Design review: a minibinder for the Hedgehog/Intein (Hint) domain-containing protein of Defluviimonas

The starting design is a 73-residue minibinder that lays its first strand along an edge strand of this Hint domain-containing protein, with its helix and other strands against neighboring hydrophobic residues. All structures and binding outcomes here are predictions from modeled complexes, not measurements.

Target: MNDEHILSAVVEALSKSEAKAPPAPSKPERPRRSVEWTIGGFCDDARVTTSFGELPIQALRRRDPLRTVEGPLARVERVDRIQLDEAFLEQNPDAQPVRIQAGALGPNRPKTDVLVSPHQAVGVGQYGNDFRRARDLLDRPGVVRQPALGLSYYVFQCEAPATVEVEGLSIHVSP

Starting binder: SVDELIEFAERNRDRGRKLLERNPDALQMPVTIERYDGDDDDDVERYEITFIIDDDDDDDDGLPAAAEVRRSR

Predicted structure:
Amino acid sequence: MNDEHILSAVVEALSKSEAKAPPAPSKPERPRRSVEWTIGGFCDDARVTTSFGELPIQALRRRDPLRTVEGPLARVERVDRIQLDEAFLEQNPDAQPVRIQAGALGPNRPKTDVLVSPHQAVGVGQYGNDFRRARDLLDRPGVVRQPALGLSYYVFQCEAPATVEVEGLSIHVSP
Amino acid sequence: SVDELIEFAERNRDRGRKLLERNPDALQMPVTIERYDGDDDDDVERYEITFIIDDDDDDDDGLPAAAEVRRSR
Repeated sequence: MNDEHILSAVVEALSKSEAKAPPAPSKPERPRRSVEWTIGGFCDDARVTTSFGELPIQALRRRDPLRTVEGPLARVERVDRIQLDEAFLEQNPDAQPVRIQAGALGPNRPKTDVLVSPHQAVGVGQYGNDFRRARDLLDRPGVVRQPALGLSYYVFQCEAPATVEVEGLSIHVSP
Repeated sequence: SVDELIEFAERNRDRGRKLLERNPDALQMPVTIERYDGDDDDDVERYEITFIIDDDDDDDDGLPAAAEVRRSR
């Protein structure tokens, strides 16, 4: 069985809108799935710290040189944009983004408000090196679910494992 | 991971098609993935995945089946 739980993130079908719905149904009923979303990422406009400045994540491309906590630059190997529409988000509420307000996790962490996947681990603590998934931070002031009608999550990989920054939040990236 | 999502969808393409033939009104959830791993911004792979919800209680794999995966540039 695949241990990454992607399958569960797309998941368990719960019928609510009836296969032969009347011509003008009022609203779809809420899905009853409890499946955990297991893909990370940041939404548009979050900026990644590169050797040449802060770059919006939607502009990130292969070979962009990222500054790392470890010191050596890490080059981007691949960027994936996952686009989820309203229908998907209604059926899979665990995929809804978390908003982390500027400074909610410490000074300049993040530098500005970010929308992030609930699965995305980010650095917290005094030095930003205690990694917690965004869903596990919802008990903090300034960290809330912010339902969206549609969104993109950007996930990127580097040539080697590294710790990079997105809006001042440390994240781990791997090949 | 994103690769595992794509692989799942590809493995389940035929099952999704058959579900839609049996129930054309089944709920469909589109997901689009754009992959930037080439040297050129125009070198974008697109994966268009439509997951189909089956409210069948079968144990093993009550998971939705992907009906369609298209890869394009």

Binder Thr32, Glu34 and Tyr36 pair through their backbones with target Gln83, Arg81 and Val79, while an acidic binder loop meets target Arg61, Arg62 and Arg63. Each step makes replacements in the incumbent, the best binder so far.

Step 1 is p.Phe8Leu + p.Arg35Ser. Helix residue Phe8 rests on target Leu7, and Arg35 forms a salt bridge with target Asp80, close to the like-charged Arg78. The calculation disfavors the pair. Leu8 only grazes the target and Ser35 hydrogen-bonds to Asp80, so lost packing and charge pairing may outweigh the relief from repulsion.

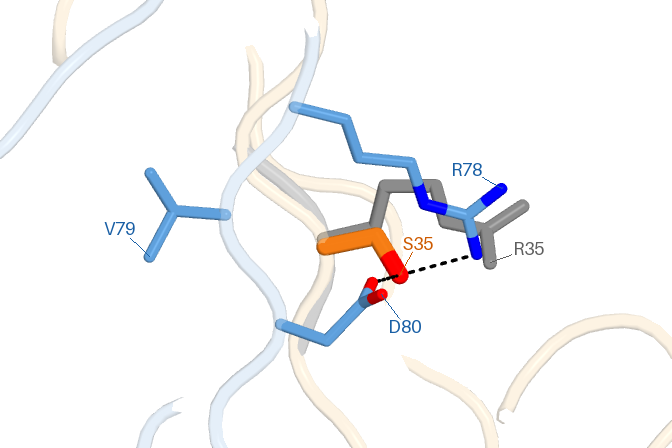
p.Arg35Ser beside target Arg78, Val79 and Asp80, with the old side chain gray, the new one orange and target residues blue. The close-ups each come from a single predicted structure, whose polar contacts are dashed; a bond that most other predictions lack is treated as absent in the text.

Step 2 tries p.Leu5Ile + p.Thr32Tyr + p.Gly38Trp + p.Pro64Ala. Leu5 brushes target Ile6, Val10 and Ile39, Thr32 lies against target Gln83, Gly38 skims target Arg62, and Pro64 touches target Val11. Predicted binding is weaker. Ile5 settles on Ile39 and Trp38 adds little, while Tyr32 keeps only its backbone bond and Ala64 loses contact. Those packing losses may be responsible.

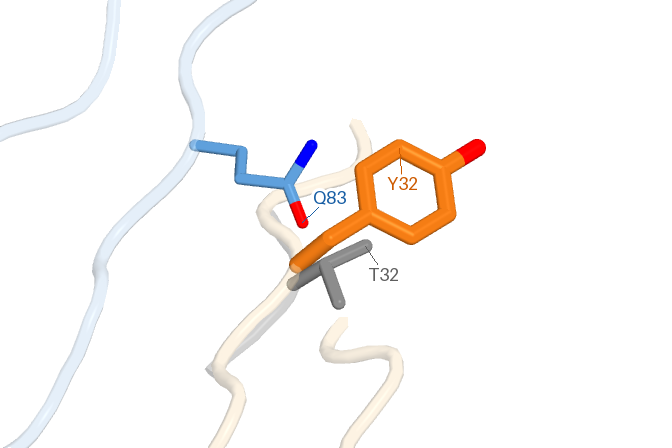
p.Thr32Tyr with target Gln83.

Step 3 combines p.Val31Glu + p.Ile33Gln + p.Glu34Arg + p.Leu63Arg. Val31 contacts target Leu84 and Phe88, Ile33 target Ile82, and Leu63 target Leu7, while Glu34 forms a salt bridge with target Arg81. The set is predicted to be severely damaging, and no reliable complex emerges. Polar groups on hydrophobic surfaces and an arginine facing Arg81 are both plausible causes.

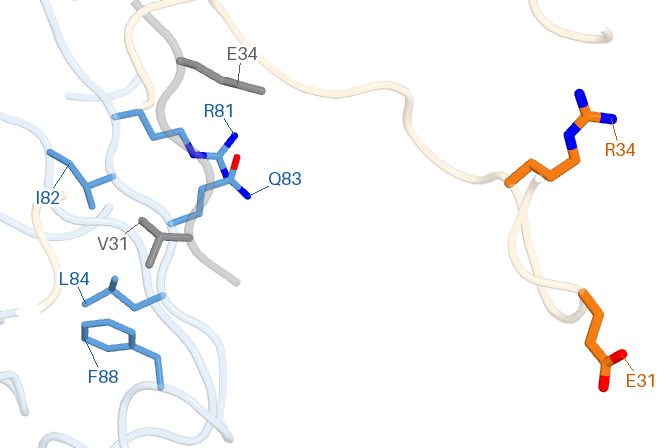
p.Glu34Arg and p.Val31Glu laid onto the incumbent's pose, near target Arg81, Leu84 and Phe88.

In step 4, p.Met29Trp + p.Gly38Trp, the binder exchanges a methionine lying against target Phe88 and Gln91 and the glycine near target Arg62. It comes out far behind in the prediction. Trp29 trades Phe88 for target Leu14, and binder Pro30 and Ile33 lose their contacts. The bulky ring may displace the strand, though Trp38 could contribute.

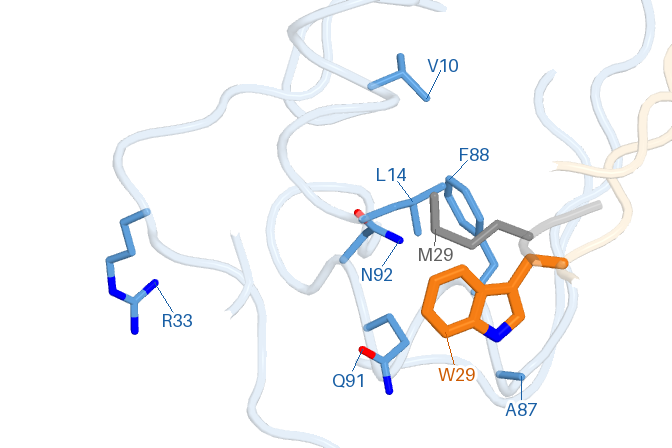
p.Met29Trp among target Leu14, Phe88 and Gln91.

Step 5, p.Phe51Leu + p.Ile53Val, trims second-strand residues that touch target Val10 and Gln91, respectively. Predicted binding is essentially unchanged, and the starting design remains the incumbent. Leu51 still reaches Val10 and Val53 moves to target Leu14, suggesting that this strand accommodates smaller side chains.

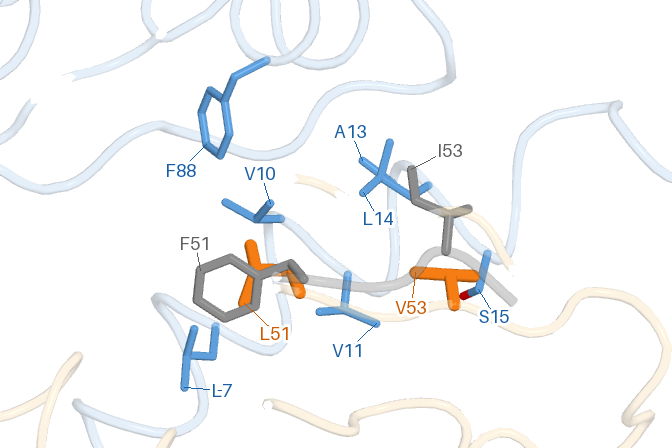
p.Ile53Val and p.Phe51Leu near target Val10, Leu14 and Phe88.

Step 6 introduces p.Leu5Phe + p.Pro30His. Leu5 has only glancing contacts, and Pro30, in the first strand, sits against target Asp85. The calculation favors the pair, and this design becomes the incumbent. Phe5 reaches target Ile39 and Phe88, while His30 hydrogen-bonds to Asp85 through backbone and side chain. Unlike proline, histidine has a backbone NH to extend the strand pairing, and the larger Phe5 probably fills hydrophobic space. Either may drive the gain. The pose also shifts, changing several other contacts.

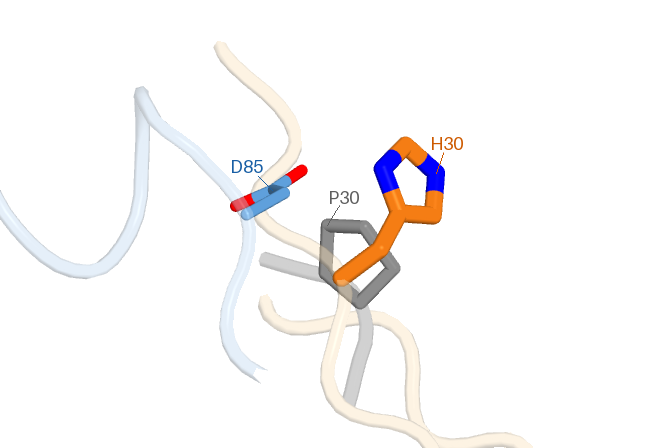
p.Pro30His with target Asp85.

Step 7 is p.Arg13Ala + p.Lys18Arg + p.Tyr36Phe + p.Asp37Glu. The two helix residues have no lasting target contact. Tyr36 lies on target Arg61 and Val79, and Asp37 touches target Arg78 and bonds through its backbone to Arg62. The replacements are predicted to be tolerated, without displacing the incumbent. Phe36 preserves the contacts, so the hydroxyl seems dispensable. Glu37 adds a salt bridge to Arg78 with no evident net benefit.

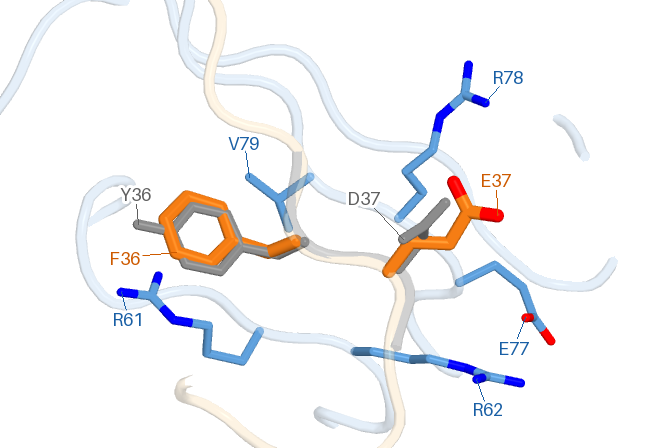
p.Tyr36Phe and p.Asp37Glu near target Arg61, Val79 and Arg78, with the old binder laid onto the new pose.

Step 8 brings p.Ser1Lys + p.Phe5Gln + p.Arg35His + p.Asp59Glu. Ser1 hydrogen-bonds to target Thr38, Phe5 rests on target Ile39 and Phe88, and Arg35 and Asp59 form salt bridges with target Asp80 and Arg30. Predicted binding is greatly reduced. Lys1 and Glu59 lose contact, Gln5 leaves the hydrophobic patch, and His35 offers hydrogen bonds in place of the salt bridge. Binder Val2 also loses packing, suggesting that the start of the helix has lost its seat.

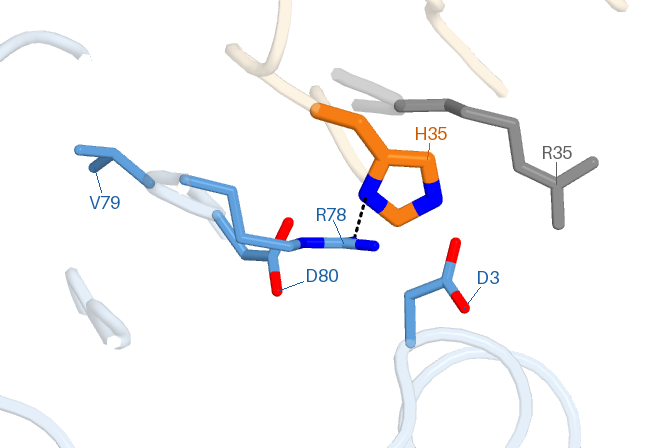
p.Arg35His near target Asp3, Arg78 and Asp80, with the old binder laid onto the new pose.

Step 9, p.Asp39Ile + p.Gly62His, alters two loop residues: Asp39 pairs with target Arg62 and Arg63, and Gly62 grazes target Val35. The prediction stays about level, and the incumbent stands. Ile39 gives up the salt bridges, while His62 engages target Met1, His5 and Ile6. These effects may cancel, or both may be small.

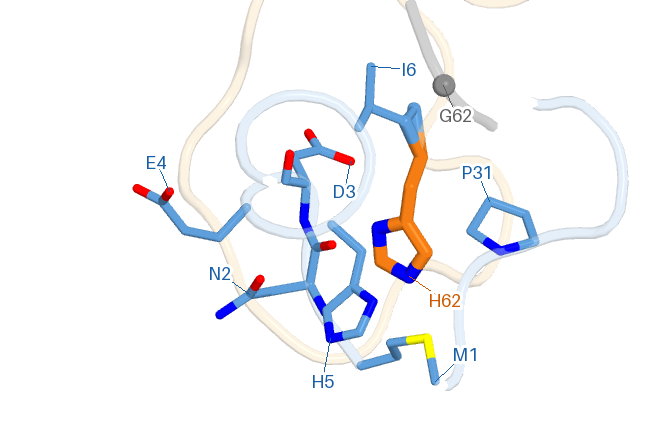
p.Gly62His near target Met1, His5 and Ile6, with the old binder laid onto the new pose.

Step 10 tries p.Val2Ala + p.Asp37Asn + p.Phe51Met + p.Ile53Ser. Val2 nestles among target Ile39, Asp80, Ile82 and Val155. Asp37 contacts target Arg62 and Arg78, Phe51 target Phe88, and Ile53 target Gln91. Predicted binding hardly changes, so nothing is carried forward. Ala2 loses most of its packing, Asn37 and Met51 keep their partners, and Ser53 adds a hydrogen bond to Gln91. Position 37 apparently needs no charge.

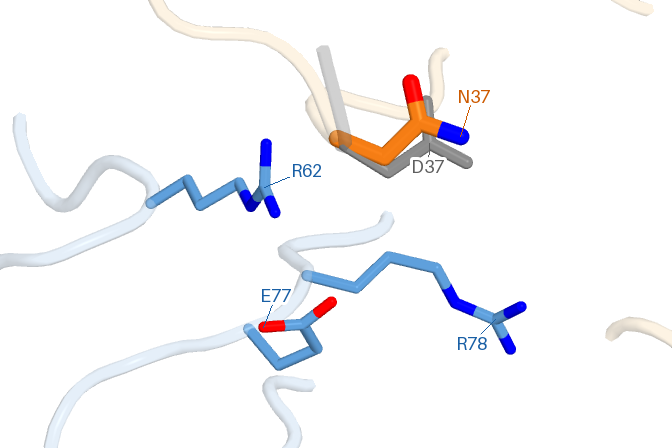
p.Asp37Asn with target Arg62, Glu77 and Arg78.

Step 11, p.Ile33Glu + p.Glu34Asp, changes the strand residues facing target Ile82 and Arg81. The calculation strongly disfavors it and finds no dependable pose. Asp34 conserves the charge, so a carboxylate against hydrophobic Ile82 is the likelier cause, consistent with step 3.

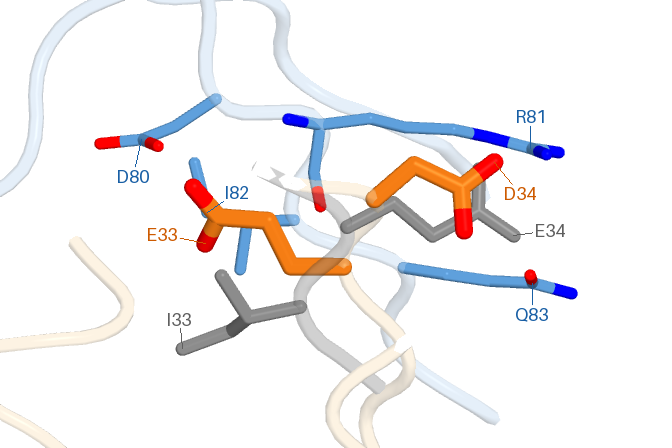
p.Glu34Asp and p.Ile33Glu laid onto the incumbent's pose, near target Arg81 and Ile82.

Step 12 combines p.Gln28Phe + p.Met29Phe + p.Gly38Asp + p.Leu63Ala. Gln28 and Gly38 lightly touch target Ala87 and Arg62, Met29 contacts target Ala87, Phe88 and Gln91, and Leu63 meets target Val35. This design comes out behind in the prediction. Phe28 makes no contact, and Asp38 and Ala63 change little. Phe29 moves toward target Val10 and Val11, and binder His30 loses its backbone pairing. As in step 4, a ring at 29 may unsettle the strand, although both steps also replace Gly38.

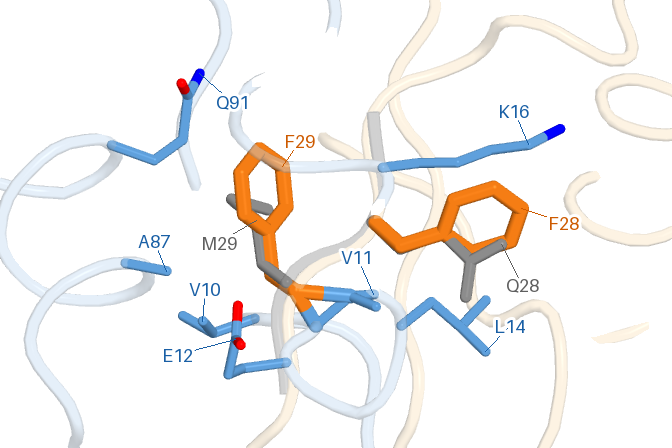
p.Met29Phe and p.Gln28Phe near target Val10, Val11, Ala87 and Gln91, with the old binder laid onto the new pose.

Step 13 is p.Gln28Tyr + p.Glu34Asp, at the loop residue skimming target Ala87 and the acid paired with target Arg81. Both are predicted to be tolerated, and the incumbent stays. Tyr28 remains peripheral, while Asp34 keeps the backbone bond and salt bridge. This points to Glu33 as the problem in step 11.

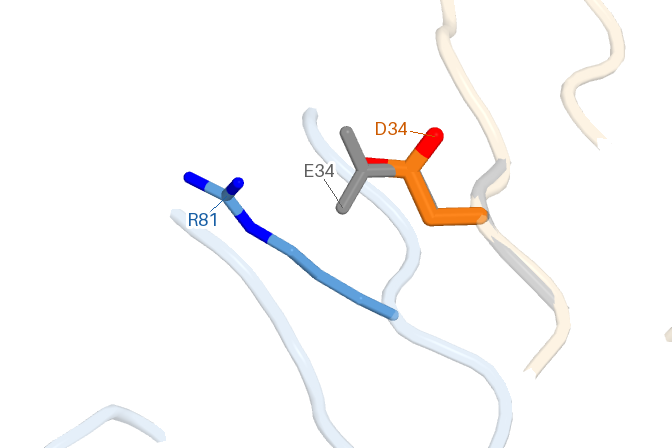
p.Glu34Asp with target Arg81.

Step 14, p.Leu27Phe + p.Asp37Glu, enlarges loop residues resting on target Gln91 and Arg78. Predicted binding is much the same, and neither is retained. Phe27 also reaches target Ala87, and Glu37 preserves the existing contacts. Both positions appear permissive.

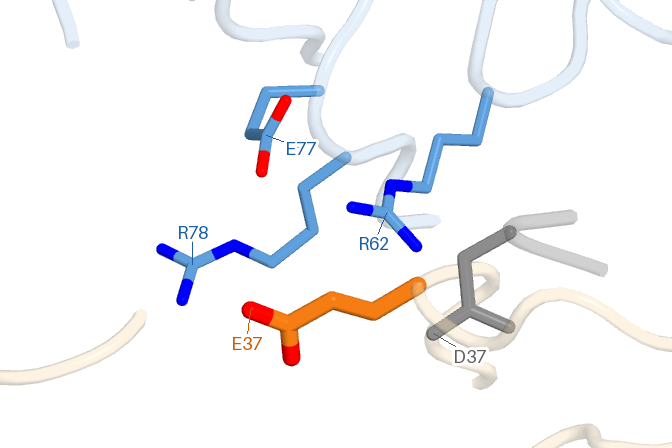
p.Asp37Glu with target Arg62, Glu77 and Arg78.

Step 15 makes p.Glu34Asp + p.Tyr36Phe + p.Leu63Lys + p.Ala65Val. Glu34 pairs with target Arg81, Tyr36 lies on target Arg61 and Val79, Leu63 touches target Val35, and Ala65 has no stable contact. Predicted binding is improved, making this the incumbent. Asp34 and Phe36 keep their partners, neither Lys63 nor Val65 holds a contact, and binder Arg46 approaches the like-charged Arg81. These contacts do not explain the gain.

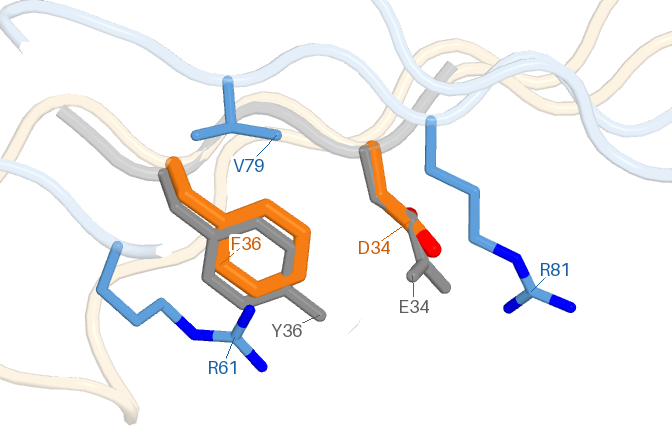
p.Tyr36Phe and p.Glu34Asp with target Arg61, Val79 and Arg81.

The best design overall carries p.Leu5Phe + p.Pro30His + p.Glu34Asp + p.Tyr36Phe + p.Leu63Lys + p.Ala65Val. Its predicted binding is far stronger than that of the start, with a confidently modeled interface.

Final binder: SVDEFIEFAERNRDRGRKLLERNPDALQMHVTIDRFDGDDDDDVERYEITFIIDDDDDDDDGKPVAAEVRRSR

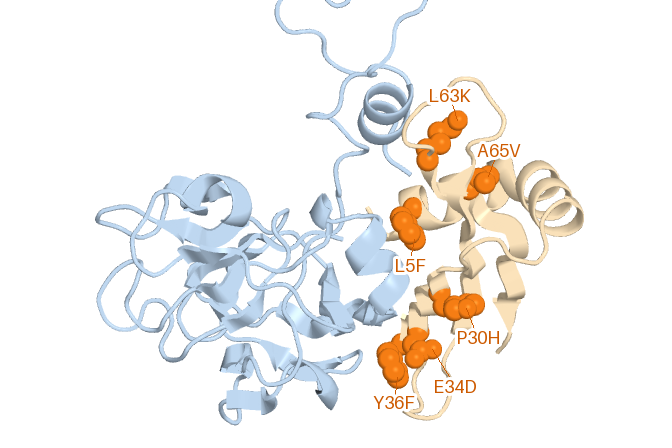
The whole final complex, with the target pale blue, the binder pale orange and side chains that differ from the start as orange spheres.

The predictions favor a binder strand paired along target Val79 to Asp85, with histidine rather than proline at binder position 30. They favor hydrophobic side chains at 31 and 33 against target Leu84, Phe88 and Ile82, an acid at 34 for target Arg81, arginine at 35 for target Asp80, and an aromatic ring at 36 over target Arg61 and Val79. Flexible Met29 and aromatic Phe5 cover target Phe88, with Phe5 also reaching Ile39. Binder positions 27, 37, 51 and 53 accept some variety. The changes to avoid, each inferred from combined replacements, are polar residues at 5, 31 or 33, a positive charge at 34, large rings at 29, and the loss of Arg35 or Gly38.